# A nanobody against a Nitrospina carrier domain-containing protein

The nanobody in this study covered a patch of a carrier domain-containing protein from Nitrospina sp. where the N-terminal loop met neighbouring helices. The surface mixed charged side chains, hydrophobic residues and accessible backbone. All structures and outcomes described here were computed, and remain plausible predictions that no experiment has checked.

Target sequence: MSNVEIDREKIVSELIHFFQTEFPNPGIELTRTSDLPSLFLIDSLRVLTTVIHLEQQFGISLVESDINADIFQNIESLTNFVLTKLSTT

Starting nanobody, numbered sequentially along the chain: QVQLVESGGGSVQAGGSLRLSCAASGKISLIGTVGWFRQAPGKEREGVAALDTEDGSTYYADSVKGRFTVSLDNAKNTVYLQMNSLKPEDTALYYCAAKRKYIRGWTNPEAYKYWGQGTQVTVSA

A model of the two together, with the target as the first chain:
């Protein structure tokens, strides 16, 4: 598949909505660069919940090596990861 | 992950009507758009109509506006193409296709990952 345009902004919006609704953190404005590990992904259960959401919502598969601090750092890094997975399948 | 099955094709005289059905199964929550495409002998596959499954928006090629209507029955996971006032130039193999969420546009066949087998529509003068 060569000439397909992925809507990056819809992915960003979905991810922001997910974190705001699944892991409410009143008083924090979630932006693309907000630090997810310190603000939202504070334990392994939340990381697992996020992995399941990514797989179900975007129809992608994660392997263990995908679950790392660089990818889960912020909305921007997660969006780039989702884009990459969608582009290669 | 998603299977699409068309039905309802056949032969009809000019001025007649047909309704095509596209039944979807599998992981249908991944689908953002269902599109109808057609291909006549010697021609390239072209977009006919599409429906956005999230907000219900519909889109039509200029050649079919006012004659064709696309609709969704959520209870049956089925998209219909109602084709009225049929013309000989509507003769083609009609395909139902599904595009995943987060993919832009409705007309580009390359954007659609899942395709049905096609159903023949033949319109006699």
């Amino acid at each position: 598949m060569s000439n397909v345009e992925i809507d990056r902004e819809k992915i960003v919006s979905e991810l922001i909505h997910f974190f705001q609704t699944e892991f409410p953190n009143p008083g924090i404005e979630l932006t693309r660069t907000s630090d997810l590990p310190s603000l939202f992904l504070i334990d392994s259960l939340r990381v697992l919940t996020t992995v399941i959401h990514l797989e179900q919502q975007f129809g992608i598969s994660l392997v263990e090596s995908d679950i790392n601090a660089d990818i889960f750092q912020n909305i921007e890094s997660l969006t780039n990861f989702v884009l990459t997975k969608l582009s290669t399948t | 992950q998603v299977q699409l099955v068309e039905s309802g094709g056949g032969s009809v005289q000019a001025g007649g009507s047909l309704r095509l059905s596209c039944a979807a199964s599998g992981k249908i929550s991944l689908i953002g758009t269902v599109g109808w495409f057609r291909q006549a002998p010697g021609k390239e596959r072209e977009g006919v109509a599409a429906l956005d499954t999230e907000d219900g928006s519909t889109y039509y090629a200029d050649s079919v506006k006012g004659r064709f209507t696309v609709s969704l029955d959520n209870a049956k996971n089925t998209v219909y193409l109602q084709m009225n006032s049929l013309k000989p130039e509507d003769t083609a193999l009609y395909y139902c296709a599904a595009k995943r969420k987060y993919i832009r546009g409705w007309t580009n066949p390359e954007a659609y990952k899942y395709w049905g087998q096609g159903t023949q529509v033949t319109v006699s003068a």

At the outset, binder Leu30 in CDR1 rested on target Gly59. In CDR3, Arg100 hydrogen-bonded to the backbone of target Phe58 and Gly59, and Tyr102 lay against target Lys10, Ile11 and Phe58. Binder Ile103, Arg104 and Asn108 engaged the N-terminal loop. Each design was made from, and compared with, the best one so far, called the template.

## 1. L30R/R100L/R104K/A111L

Under L30R/R100L/R104K/A111L, predicted affinity for the target went down. The mutations altered the binder's contacts at target Phe58 and Gly59 and at Glu5 and Asp7, and enlarged an alanine that had grazed target Val4. No reliable binding pose emerged, and the loss could not be assigned to any one mutation.

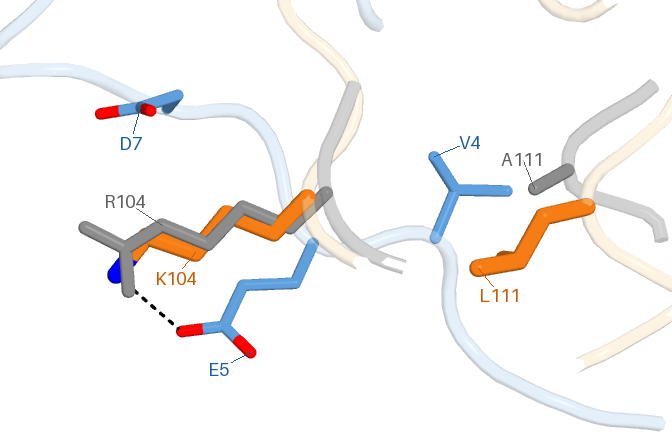
R104K and A111L are shown near target Val4, Glu5 and Asp7, with old side chains gray, new ones orange and target residues blue. Throughout, dashed lines are the polar contacts of just the one model drawn; the text follows the consensus of the predictions, so the two can differ.

## 2. Y102H

Following Y102H, the binder was predicted to hold the target less tightly. Tyrosine had packed against target Lys10, Ile11 and Phe58 and hydrogen-bonded to Gln57, whereas the histidine design could not be placed with confidence. A smaller, more polar ring probably suited this largely hydrophobic site less well.

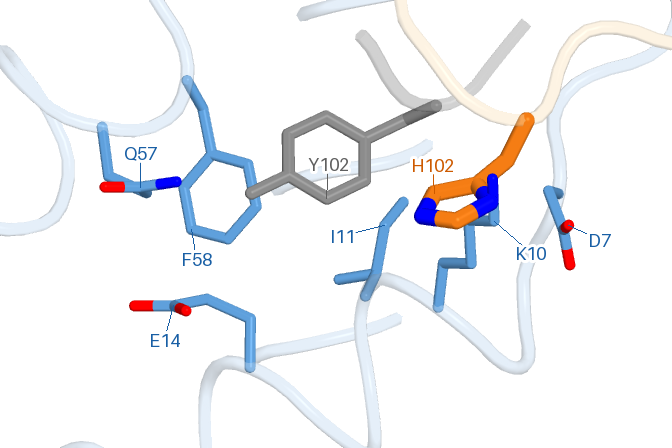
Y102H is laid onto the template's pose, among target Lys10, Ile11, Gln57 and Phe58.

## 3. R104S

The computed affinity conferred by R104S trailed that of the template. Arginine had paired its backbone with that of target Glu5, lain along Glu5 and Asp7, and formed a salt bridge to Asp7. Serine offered neither the length nor the charge, which may explain why the pose became uncertain.

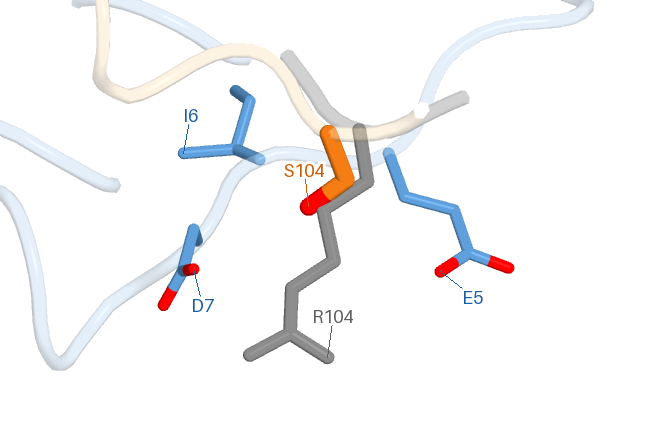
R104S is shown beside target Glu5, Ile6 and Asp7.

## 4. R100N

With R100N, the modelled affinity of the binder rose. Asparagine kept the hydrogen bond to the backbone of target Phe58 and gave up that to Gly59, while the backbone of neighbouring binder Lys101 gained a bond to target Lys10. A compact, neutral amide may have let the loop settle more favourably. This design became the template.

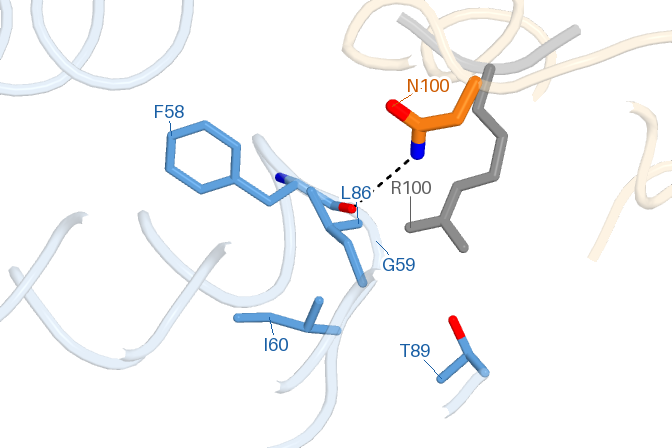
R100N is shown near target Phe58, Gly59, Leu86 and Thr89.

## 5. Y102D

What Y102D did to predicted binding was reduce it sharply. The aromatic ring that had covered target Lys10, Ile11 and Phe58 was gone, and no dependable pose remained. A short carboxylate is costly to strip of water and was probably a poor partner for these nonpolar surfaces, despite the nearby lysine.

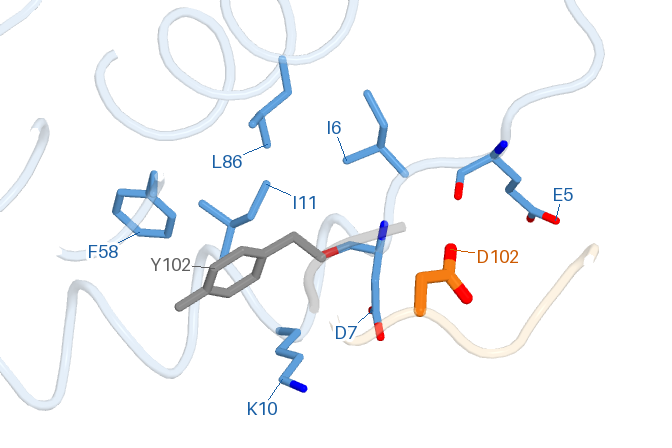
Y102D is laid onto the template's pose, near target Asp7, Lys10, Ile11 and Phe58.

## 6. I103Y

The takeaway for I103Y was that predicted binding deteriorated. Tyrosine retained isoleucine's contact with target Val4 and also reached Leu86, packing against it and hydrogen-bonding to its backbone. The contacts did not explain the loss, a reminder that added interactions need not improve a design.

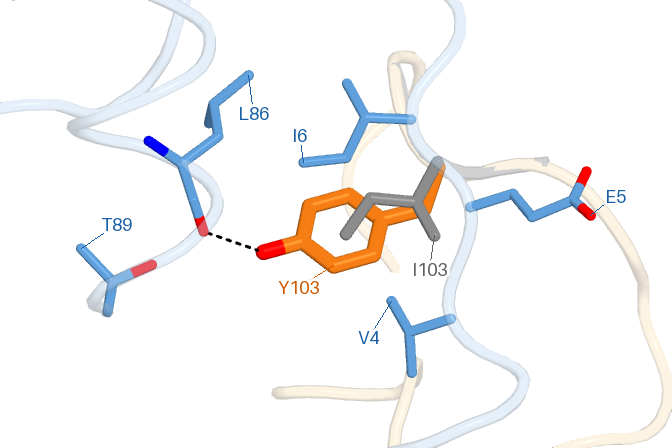
I103Y is shown with target Val4, Ile6 and Leu86.

## 7. N100R/K101R/T107R/N108G

Under N100R/K101R/T107R/N108G, computed affinity went down steeply. The restored Arg100 bonded to target Thr89 and the Gly59 backbone instead of Phe58, and binder residue 101 lost its backbone bond to target Lys10. Binder Arg107 and Gly108 made no lasting contact. New contacts from binder Tyr102 to target Glu14 and Leu86, and from Ile103 to target Ile6, suggested that the loop had shifted, but no single mutation could be blamed.

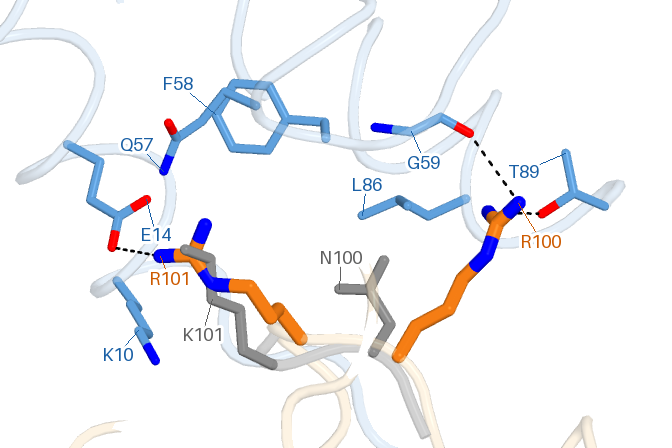
N100R and K101R are shown among target Lys10, Phe58, Gly59 and Thr89.

## 8. L30Q/Y102H/I103L/R104K

Following L30Q/Y102H/I103L/R104K, the binder was expected to bind far less tightly. The replaced residues had touched target Gly59, the Ile11 and Phe58 patch, and the N-terminal loop, and the new design found no convincing pose. Y102H had been unfavourable alone and plausibly contributed again.

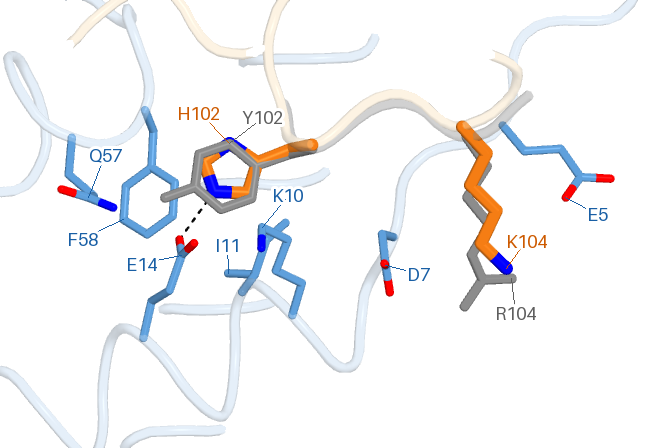
Y102H and R104K are shown with target Glu5, Asp7, Ile11 and Phe58.

## 9. R104K

The predicted affinity conferred by R104K roughly equalled that of the template. In this template, arginine formed salt bridges with target Glu5 and Asp7. Lysine lost the bridge to Asp7 but preserved the packing, along with the backbone hydrogen bond and salt bridge to Glu5. Either long, positive side chain apparently sufficed, and the template kept Arg104.

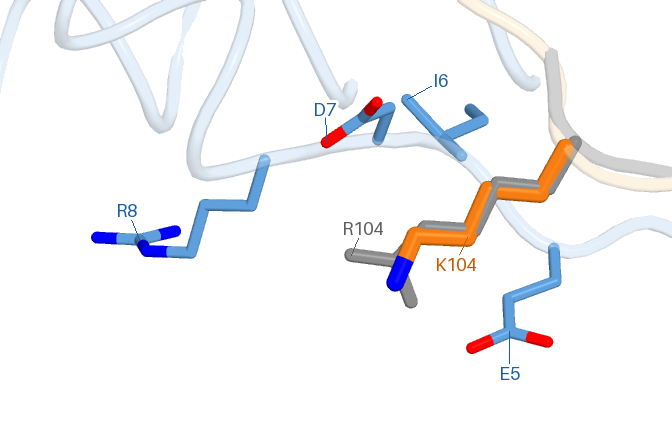
R104K is shown alongside target Glu5, Ile6, Asp7 and Arg8.

## 10. N100Y/K101Q/R104E/N108Y

With N100Y/K101Q/R104E/N108Y, modelled affinity fell a long way. The binder could no longer be positioned reliably. Glu104 put a negative charge where arginine had paired with target Glu5 and Asp7, and a bulky tyrosine replaced the asparagine bonded to target Phe58. Repulsion and crowding were plausible causes, though neither was isolated.

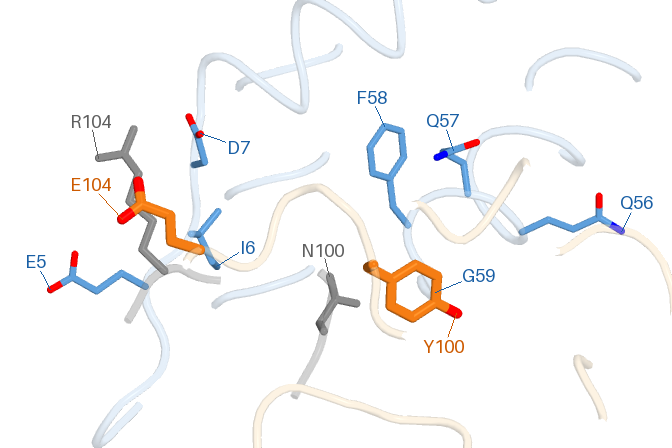
R104E and N100Y are shown near target Glu5, Asp7, Phe58 and Gly59.

## 11. R104I/N108T/E110Q/K113G

The effect of R104I/N108T/E110Q/K113G was to reduce predicted binding. Ile104 kept the backbone bond to target Glu5 and lay against Glu5, Ile6 and Asp7, but could form no salt bridge. The other mutations thinned already faint contacts with the target's N-terminus and Thr89. The result was consistent with a role for charge at binder position 104 that packing could not fill.

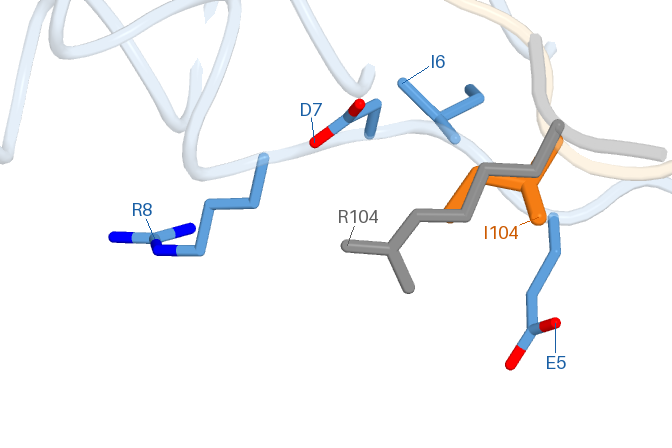
R104I is shown against target Glu5, Ile6 and Asp7.

## 12. S57N/K101R/R104T/K113G

For S57N/K101R/R104T/K113G, the upshot was weaker computed binding. Thr104 hydrogen-bonded to the backbone of target Glu5 and touched Asp7, but the salt bridges there disappeared. Arg101 gained a bridge to target Glu14 while approaching the like-charged Lys10, and binder Asn57 and Gly113 made no persistent contact. The loss of charge at position 104 may have outweighed any gain.

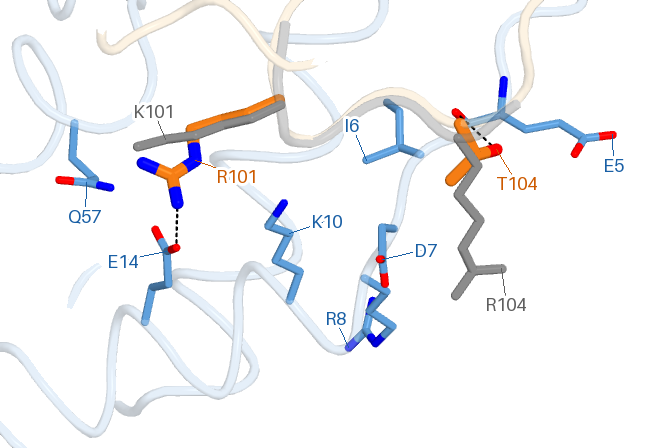
R104T and K101R are shown with target Glu5, Asp7, Lys10 and Glu14.

## 13. L30T

Under L30T, predicted affinity went down. Threonine did not maintain leucine's packing against target Gly59. Binder Lys101 also traded its backbone bond to target Lys10 for simple packing, although Tyr102 gained contacts with target Glu14 and Leu86. Glycine leaves its backbone open to close approach, and a nonpolar side chain probably covered it better.

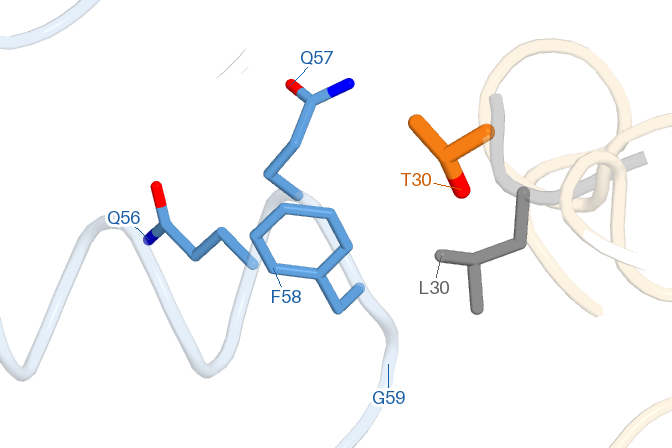
L30T is shown near target Gln56, Gln57, Phe58 and Gly59.

## 14. K27H/L30V/Y102F/R104K

Following K27H/L30V/Y102F/R104K, the binder was predicted to bind more tightly. His27 packed against target Gln56 and hydrogen-bonded to its backbone, where lysine had made no stable contact, and Val30 still covered target Gly59. Phe102 lost tyrosine's hydrogen bond to target Gln57 but packed against Gln57 and Glu14 as well as Lys10, Ile11 and Phe58. Lys104 behaved as in design 9.

Since R104K alone had been neutral, the gain probably arose among the other mutations, whose shares could not be separated. All four were carried into the new template.

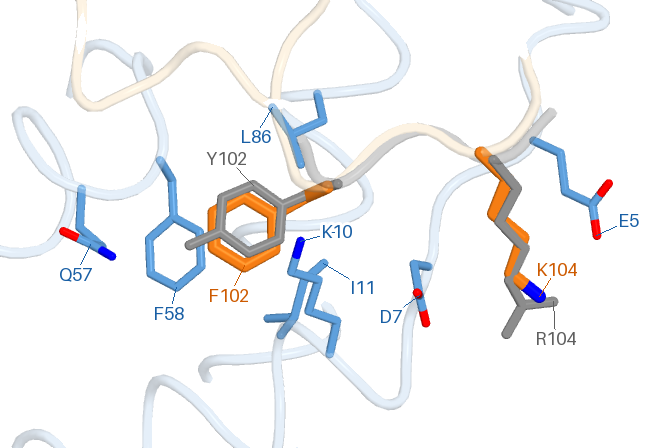
Y102F and R104K are shown among target Glu5, Asp7, Lys10, Ile11 and Phe58.

## 15. K101R

The modelled affinity conferred by K101R exceeded that of the template. Arginine kept the backbone bond to target Lys10 and added a salt bridge to Glu14 and a hydrogen bond to the Gln57 backbone, as its broad guanidinium group is well suited to do. These gains apparently outweighed its closeness to positive Lys10, the approach of binder Glu54 to target Glu14, and the loss of Phe102's packing on target Gln57.

The same mutation had appeared in designs 7 and 12, where companion mutations or the earlier template may have masked its value. This design became the template.

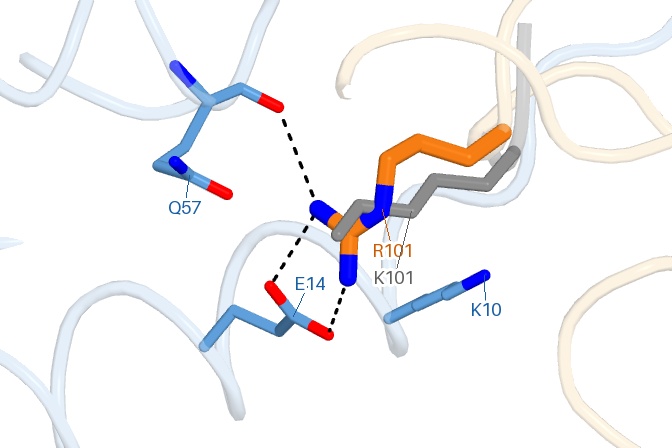
K101R is shown with target Lys10, Glu14 and Gln57.

## 16. H27Y/R101K/I103N/K104D

With H27Y/R101K/I103N/K104D, computed affinity fell drastically. The binder adopted a different pose, in which Tyr27 occupied the target patch of Lys10, Ile11 and Phe58 formerly held by Phe102. Binder residues 101, 103 and 104 all disengaged. Asp104 may have been repelled by the acidic N-terminal loop, but its part could not be separated from the rest.

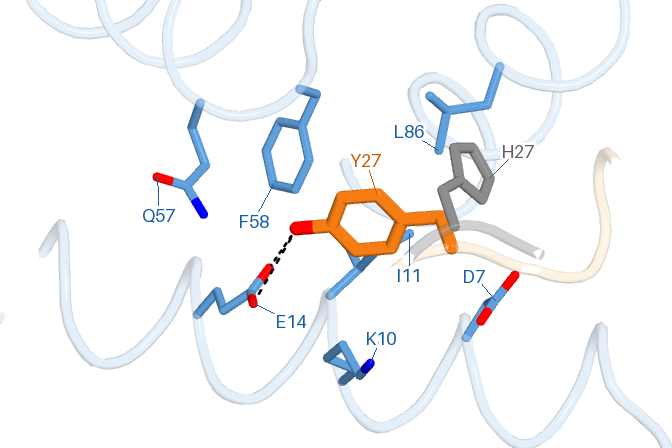
H27Y is shown near target Lys10, Ile11, Glu14 and Phe58, with the old binder laid onto the new pose.

## 17. I103Q

What I103Q did to expected binding was reduce it greatly. Glutamine still touched target Val4 and also reached Ile6, while binder Asn108 lost its hydrogen bond to the backbone of target Asn3. Binder Glu54 no longer sat close to target Glu14. These shifts hardly explained so large a loss, which may have reflected the cost of placing a polar amide against hydrophobic side chains.

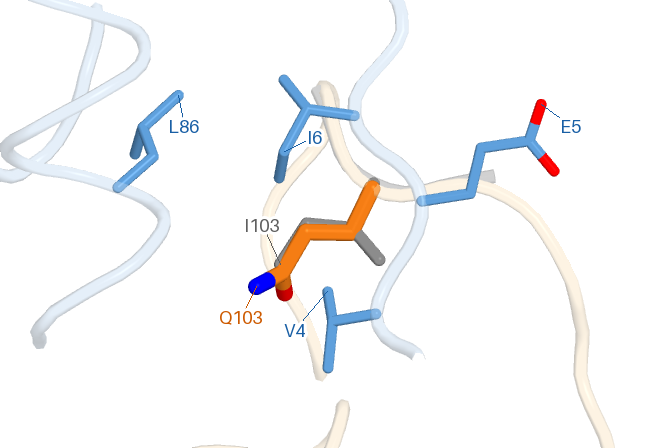
I103Q is shown beside target Val4, Ile6 and Leu86.

## The final design and the target's preferences

Design 15 was the best overall, with predicted binding far better than that of the starting nanobody. It carried K27H/L30V/R100N/K101R/Y102F/R104K.

Final sequence: QVQLVESGGGSVQAGGSLRLSCAASGHISVIGTVGWFRQAPGKEREGVAALDTEDGSTYYADSVKGRFTVSLDNAKNTVYLQMNSLKPEDTALYYCAAKNRFIKGWTNPEAYKYWGQGTQVTVSA

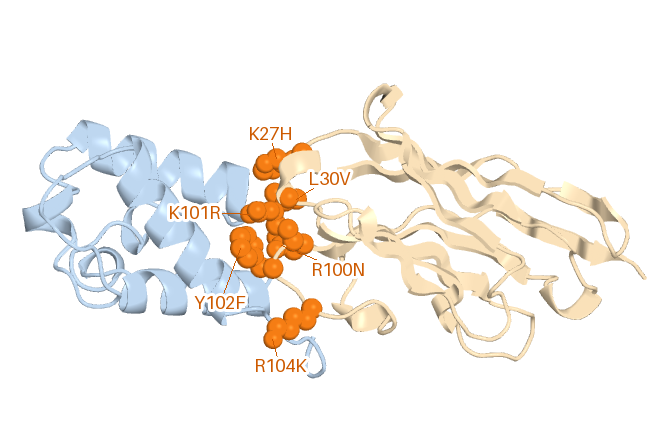
The whole final complex is shown with the target pale blue, the binder pale orange and the side chains that differ from the start as orange spheres.

The predictions favoured an interface carried by binder residues 100 to 104, whose backbone paired with that of target Glu5 and Asp7. Position 100 did best with a compact asparagine bonded to the target Phe58 backbone, and 101 with an arginine reaching target Glu14. Position 102 called for phenylalanine or tyrosine against target Lys10, Ile11 and Phe58, and 103 for an aliphatic isoleucine on target Val4. At 104, either lysine or arginine suited the acidic loop. In CDR1, the favoured designs placed leucine or valine at 30 over target Gly59, and the best added histidine at 27 against target Gln56, although that mutation was never tested alone.

The predictions disfavoured histidine or aspartate at binder position 102, tyrosine or glutamine at 103, and threonine at 30. Every design lacking a positive charge at 104 also had weaker predicted binding, most markedly those whose mutations included an acid there.